Designing a minibinder against YceD

The target is the large ribosomal RNA subunit accumulation protein YceD, from Neisseriales.

Target sequence: MYHAEFMSKPILIDPLKFAREGASLSGKLPVSGLDERVHDDLSDTSGEVSYRLEGFRDELQRPALRIRLEAGLNVTCQRCLDGMPFSLDTDSVITLFTSQEKLEEACELDEELDAVLAEPELDVAALIEDEIIMGLPHAPKHDECGRETLSLAKADKPNPFAVLATLKRPKSE

Starting binder, the first template: GEERVRRILREEFEKVFKGDPKYEPYFDYLFYRFMQVLRMYPEYVGDEERLENLMVKFLKRFRKKLRRMQ

The two are predicted to dock like this:
């Protein structure tokens, strides 16, 4: 098994083969090295993501991948717009199909099934990035935003292109 | 383009959430998030089957997250 944190090239797997062989892959990736699409809602790109990808067959003997992520991220607080820590801890199973019809049939029988058509190659970093994006909080706010009192003293306007050092969005109702 | 993706996502959203109006406030957020995911898969925009499968997976994942927050 090879840890992806030192690779200069993408890790590509054959997902059906990976599942059939019961393979596993684990490692750590720096947040700063992930695609820019991941960074949009982060207040900074410090830290790293630990991941474990396992191939297996489920209880119905279908090929599947299990992806587990752990990361300490810094997300933008929706209330005060400063950075706040967020613990990402996800554990997802993706069931692989080779037929759209069988995928649709399985999804009708199991409303919660996470199902995909298997591609010949799977980019593990892209999978991790997708899992991060889908795992980010909906409307992150500090439990107690100490800047509530300070925010009443400051006008703020969001800047979608940069972190504002001096202005924050006014609290909306 | 982007408007076509939004329209298709709206259709899938209505199916996955069964037209329940309590989920309507999430749609714009979900479109924003879905477009983030889609940036790595530009070829899916012209492949309706792949696009819809990705949308359904994405929406079900969010629905599961919401149910756990109940």
């Amino acid at each position: 098994m090879y840890h992806a944190e030192f690779m200069s090239k993408p890790i590509l797997i054959d997902p059906l083969k990976f599942a059939r062989e019961g393979a596993s892959l684990s490692g750590k990736l720096p947040v700063s090295g992930l695609d820019e699409r991941v960074h949009d809602d982060l207040s900074d790109t410090s830290g790293e993501v630990s991941y474990r990808l396992e191939g297996f067959r489920d209880e119905l003997q279908r090929p599947a991948l299990r992806i587990r992520l752990e990361a300490g991220l810094n997300v933008t607080c929706q209330r005060c717009l400063d950075g706040m820590p967020f613990s990402l801890d996800t554990d997802s199973v993706i069931t692989l199909f080779t037929s759209q019809e069988k995928l649709e049939e399985a999804c009708e029988l199991d409303e919660e099934l996470d199902a995909v058509l298997a591609e010949p190659e799977l980019d593990v970093a892209a999978l991790i990035e997708d899992e991060i994006i889908m795992g980010l909080p909906h409307a992150p706010k500090h439990d107690e935003c100490g800047r509530e009192t300070l925010s009443l003293a400051k006008a703020d306007k969001p800047n979608p292109f940069a972190v504002l050092a001096t202005l924050k969005r006014p609290k909306s109702e | 383009g982007e408007e076509r993706v939004r329209r298709i996502l709206r259709e899938e959203f209505e199916k996955v959430f069964k037209g329940d109006p309590k989920y309507e406030p999430y749609f714009d957020y979900l479109f924003y998030r879905f477009m983030q995911v889609l940036r790595m898969y530009p070829e899916y925009v012209g492949d309706e089957e792949r696009l819809e499968n990705l949308m359904v997976k994405f929406l079900k994942r969010f629905r599961k997250k919401l149910r756990r927050m109940q």

All structures and outcomes here are computed predictions, and none has been tested by experiment.

What happens when the binder takes K18H, R33N and R61Y together? Computed binding goes far down. In the template, loop residue K18, R33 in helix 2 and R61 in helix 4 form salt bridges to the target's E111, D41 and E131, respectively. Removing these positive charges probably costs attraction to an acidic surface, but the variant cannot be placed reliably, and no single mutation can be blamed.

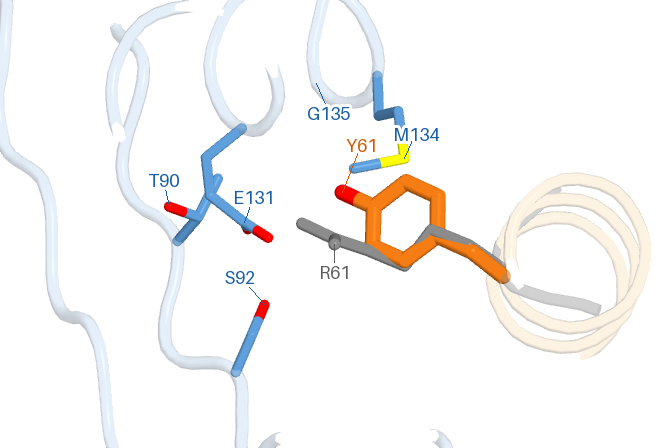
R61Y is laid onto the template's pose near target S92, E131 and M134, with the old side chain gray, the new one orange and target residues blue. Dashes in these pictures mark polar contacts in a single prediction; some don't hold up in repeat predictions, and the text doesn't count them.

How do R39D and R63K fare? They come out far behind in the prediction. In helix 2, R39 lies against target R37 and pairs with target D40; aspartate loses both contacts and sits near the target's D35, which may repel it. In helix 4, K63 keeps the salt bridge to target E111 but loses arginine's hydrogen bond to that residue's backbone and its bridge to target E112.

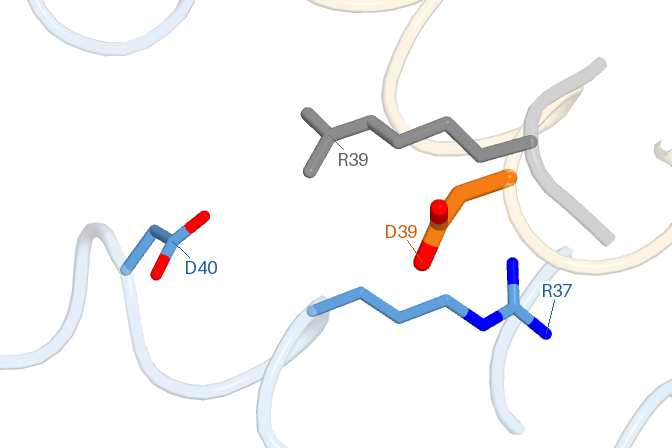
R39D is shown with target R37 and D40.

What about M40D in helix 2 with E49H in helix 4? The pair scores far below the template. Methionine rests against target D35 and R37. Aspartate gains a salt bridge to that arginine but also lies near the target's E129 and D130, where repulsion may outweigh the gain. H49 stays against target Q100 and adds a hydrogen bond to it.

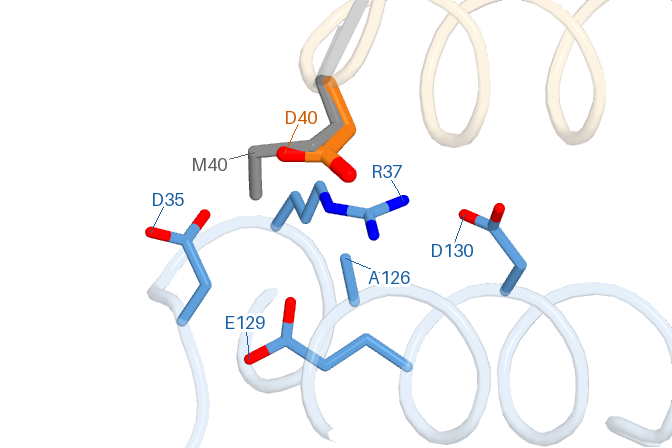
M40D appears among target D35, R37, E129 and D130.

Where do R33E, E49Y and R67H leave the design? It falls far behind in the prediction, with no dependable binding position. The template's R33 pairs with target D41, E49 touches target Q100, and R67, late in helix 4, pairs with target E111 and E112. Reversing one positive charge and largely removing another plausibly suits these acidic partners poorly.

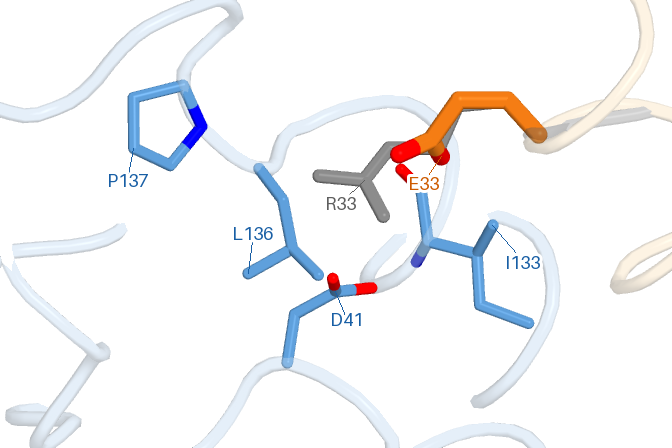
R33E is laid onto the template's pose beside target D41, I133 and L136.

What do R33K, Q36M and K60E do? Computed binding drops steeply, and the binder's placement becomes uncertain. Lysine preserves the charge at 33, but methionine cannot reproduce Q36's hydrogen bonds to target D41 and the backbone of target R37. Nor can glutamate donate K60's hydrogen bonds to the target backbone at E111 and L113. Any of these mutations could contribute.

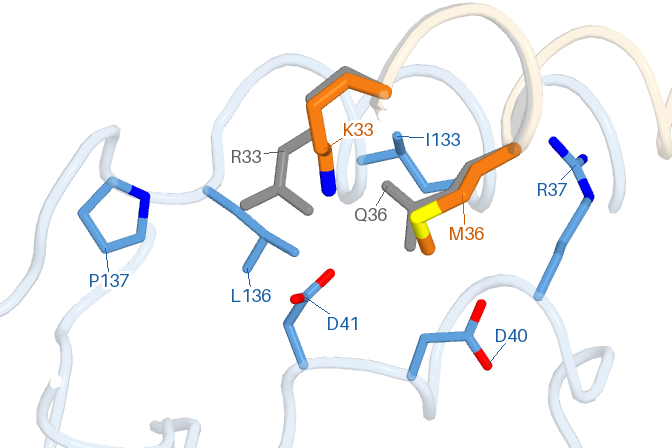
R33K and Q36M are overlaid on the template's pose near target R37, D41 and I133.

How does the binder respond to Y32R and Y41K? It scores below the template. Y32 in helix 2 and Y41 in the following loop lie against and hydrogen bond to target D41 and D130, respectively. Each replacement makes a salt bridge instead, but K41 also approaches the target's positive R37. That repulsion, or the lost ring packing, may cancel the benefit of pairing charges.

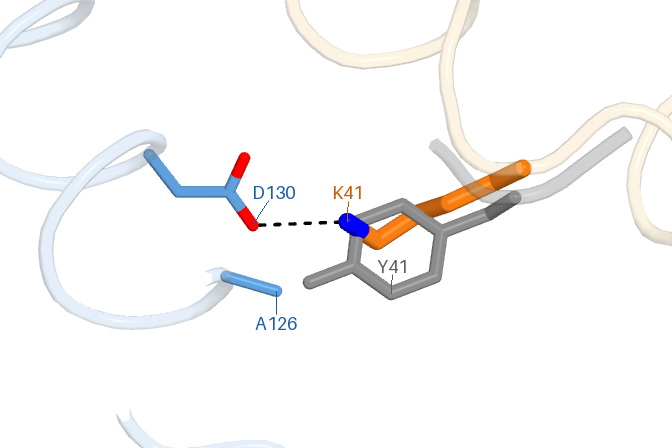
Y41K is shown with target A126 and D130.

What follows from R33E with Y44Q? Computed binding goes down sharply, and no reliable complex emerges. Y44, in helix 3, only grazes target E119, whereas R33 pairs with target D41 and lies against target I133 and L136. The charge reversal is the likelier cause, though this round does not isolate it.

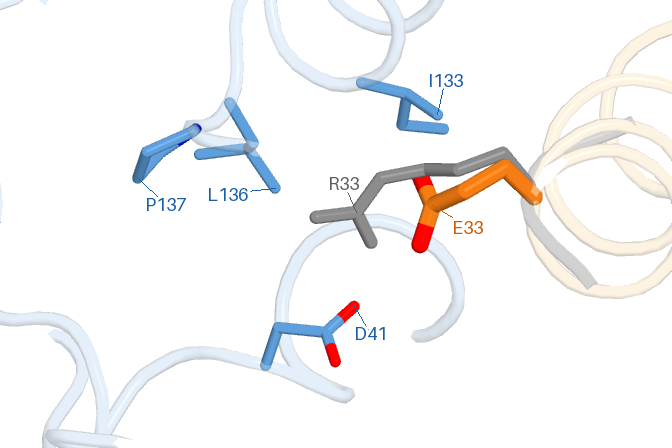
R33E is superimposed on the template's pose near target D41, I133 and P137.

How do Y26R, V37E and N53S compare with the template? They score far below it. In helix 2, Y26 rests on target H138 and V37 on target I133, while N53 in helix 4 hydrogen bonds to target Q100. Putting a charge against isoleucine could be costly, but the variant's position is too uncertain to show which contacts survive.

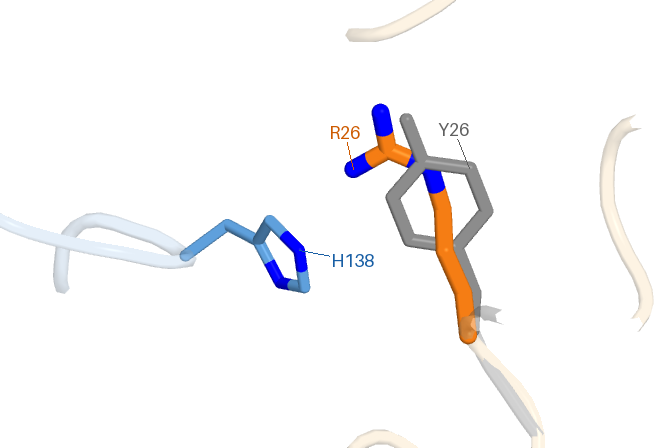
Y26R is laid onto the template's pose beside target H138.

What does Y32N do alone? Computed binding stays about level. Tyrosine's packing and hydrogen bond with target D41 disappear, and asparagine finds no lasting partner, while the binder's R33 gains a hydrogen bond to the backbone of target I133. The ring at 32 seems dispensable, which points toward Y41K as the problem in the earlier pair. The template keeps Y32.

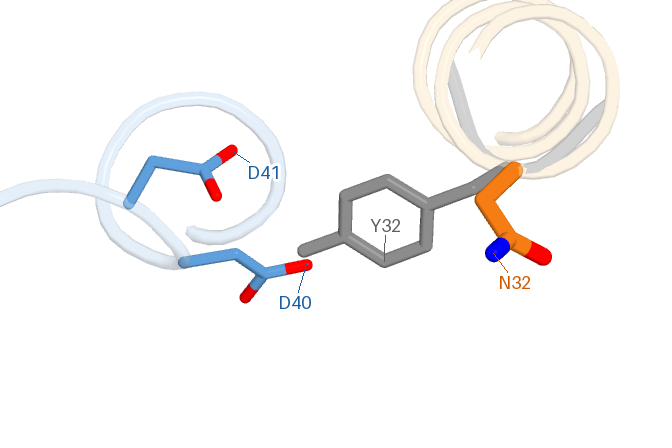
Y32N appears next to target D40 and D41.

What if R39D is paired with K60L? The variant comes out far behind in the prediction and has no trustworthy placement. Aspartate again removes the positive partner of target D40, and leucine's side chain cannot make lysine's hydrogen bonds to the target backbone at E111 and L113. Both rounds containing R39D fare badly, but neither tests it alone.

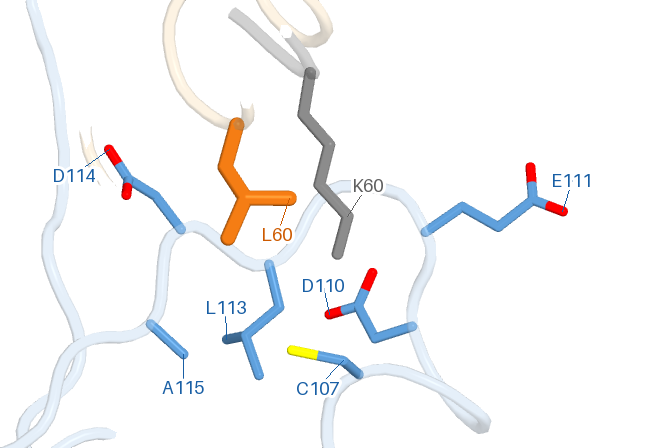
K60L is shown with target C107, D110, E111 and L113.

And R33E by itself? It scores far below the template. Arginine's contacts with target D41, I133 and L136 vanish, and the binder shifts so that E33 lies against target H138, which the binder's Y26 and Y29 no longer touch. This mutation is enough for a large loss, probably because glutamate is repelled by the target's D41.

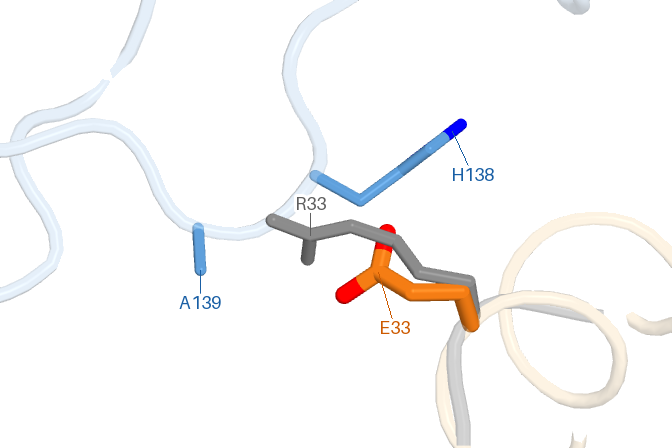
R33E is shown near target H138 and A139, with the old binder laid onto the new pose.

What comes of E49Q and K60R, both in helix 4? Computed binding goes up, and this variant becomes the template. Q49 touches target Q100 as glutamate did. R60 keeps lysine's hydrogen bonds to the target backbone at E111 and L113, adds others at C107 and D110, and lies against C107 and E111. Arginine's broad, hydrogen-donating tip seems well suited to this stretch, although removing the negative charge at 49 may also help.

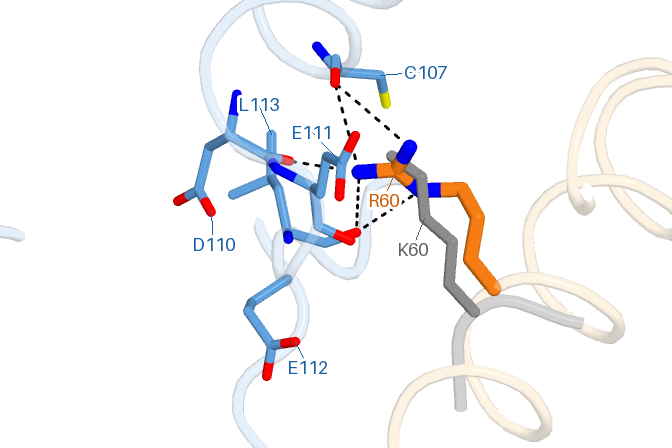
K60R appears among target C107, D110, E111 and L113.

How do Y32W and K64H fare on this template? They come out far behind in the prediction, leaving the binder's position unresolved. In this template's model, Y32 touches target F161, and K64 in helix 4 touches target E112. Tryptophan may be too bulky where a smaller residue was tolerated, or histidine may serve the acidic loop less well than lysine.

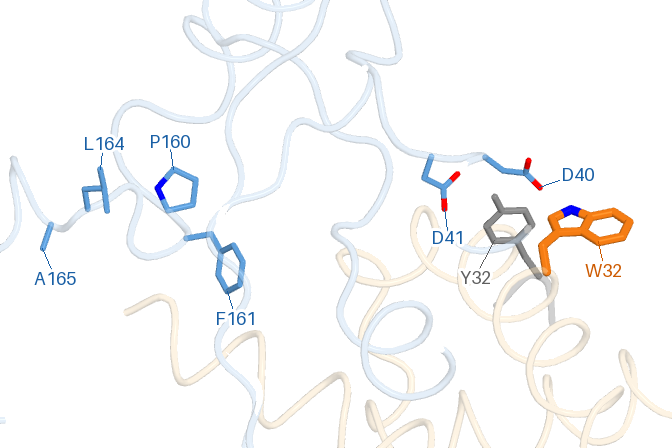
Y32W is shown with target D40, D41 and F161.

What does K57Y do in helix 4? It scores above the template and is carried forward. Lysine lies against target D114 and V116 and forms a salt bridge with the former. Tyrosine gives up the bridge but touches both and also reaches target I94 and M134, suggesting that this largely hydrophobic patch prefers a ring. Meanwhile, the binder's K64 takes up a salt bridge to target D114.

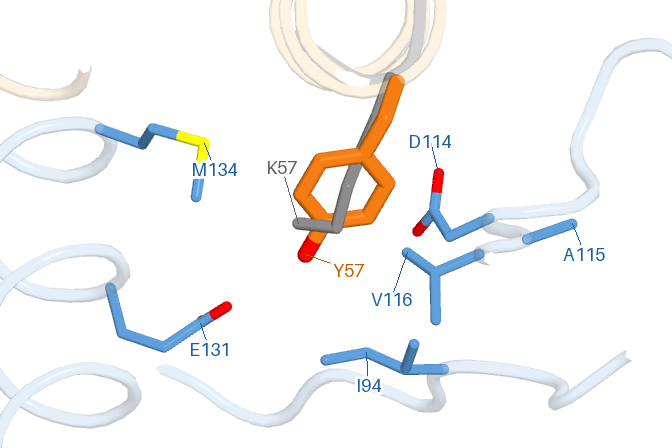
K57Y appears among target I94, D114, V116 and M134.

Where do Y29W, M40A and F62M take the design? It comes out ahead in the prediction, and all three join the template. In helix 2, W29 rests on target H138 as tyrosine did, and the small A40 keeps contact with target R37 while losing target D35. In helix 4, M62 reaches target M134, where phenylalanine had no consistent contact. A better nonpolar fit is plausible, but the credit cannot be divided.

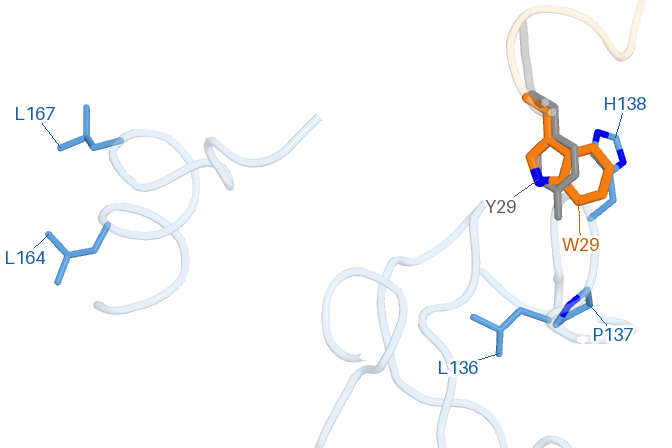
Y29W is shown beside target L136, P137 and H138.

What is the effect of W29Q, Y41I and R61S? Computed binding goes down. Q29 still touches target H138, but I41 loses tyrosine's hydrogen bond and packing with target D130. The short S61 gives up arginine's salt bridges to target D114 and E131 and its hydrogen bond to target S92, and only brushes target D114 and M134. The losses at 41 and 61 are the likeliest explanation.

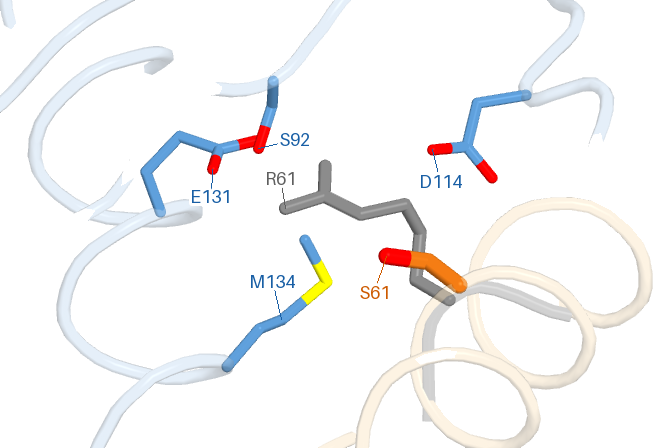
R61S appears with target S92, D114, E131 and M134.

How about K18M with R63Y? The pair scores about level with the template and is not kept. K18's salt bridge to target E111 and R63's hydrogen bond to that residue's backbone both go, and neither replacement holds a contact. These links appear expendable here, perhaps because the binder's R60, K64 and R67 already engage the same loop.

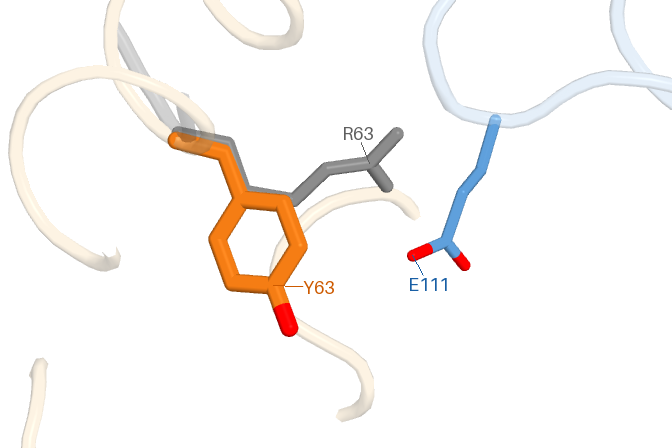
R63Y is shown beside target E111.

What does R33I do? Computed binding is essentially unchanged, and the template keeps R33. Isoleucine retains only the packing against target I133, losing the salt bridge to target D41, the backbone hydrogen bonds and the contact with target L136. A positive charge at 33 is thus not required in this template, suggesting that R33E suffers more from the added acid than from the missing bridge.

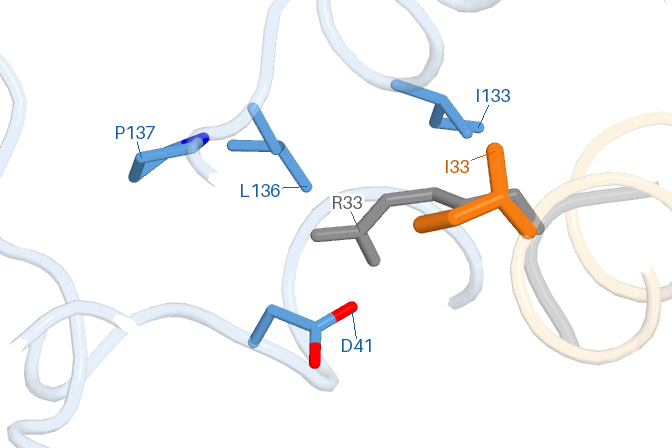
R33I appears among target D41, I133, L136 and P137.

The best design overall carries Y29W, M40A, E49Q, K57Y, K60R and F62M. It comes out far ahead of the start in the prediction, and its interface is modelled with confidence.

Final sequence: GEERVRRILREEFEKVFKGDPKYEPYFDWLFYRFMQVLRAYPEYVGDEQRLENLMVYFLRRMRKKLRRMQ

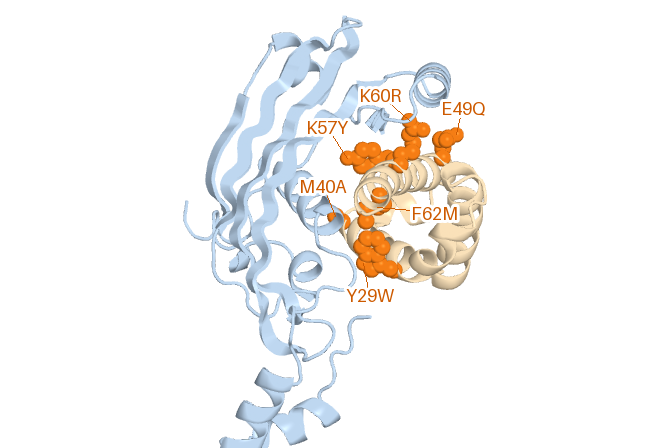
The whole final complex is shown with the target pale blue, the binder pale orange and the side chains that differ from the start as orange spheres.

The predictions favor a binder that meets this acidic target with helices 2 and 4, combining hydrogen bond donors and positive charges with hydrophobic packing. On helix 4, the clearest preference is for tyrosine at 57, against target I94 and V116. Arginine at 60, bonding to the target backbone around E111, is favored together with glutamine at 49. Methionine at 62, against target M134, is favored as part of a set with tryptophan at 29 and alanine at 40. Combined mutations also suggest keeping arginine at 39 and 61, tyrosine at 41 and lysine at 64, all facing target acids.

Position 33 accepts arginine or isoleucine, each able to lie against target I133, while 18, 32 and 63 can give up their contacts at little predicted cost. The firmest thing to avoid is glutamate at 33. Acidic residues at binder positions 37, 39, 40 and 60, and tryptophan at 32, also accompany large predicted losses, though each is seen only alongside other mutations.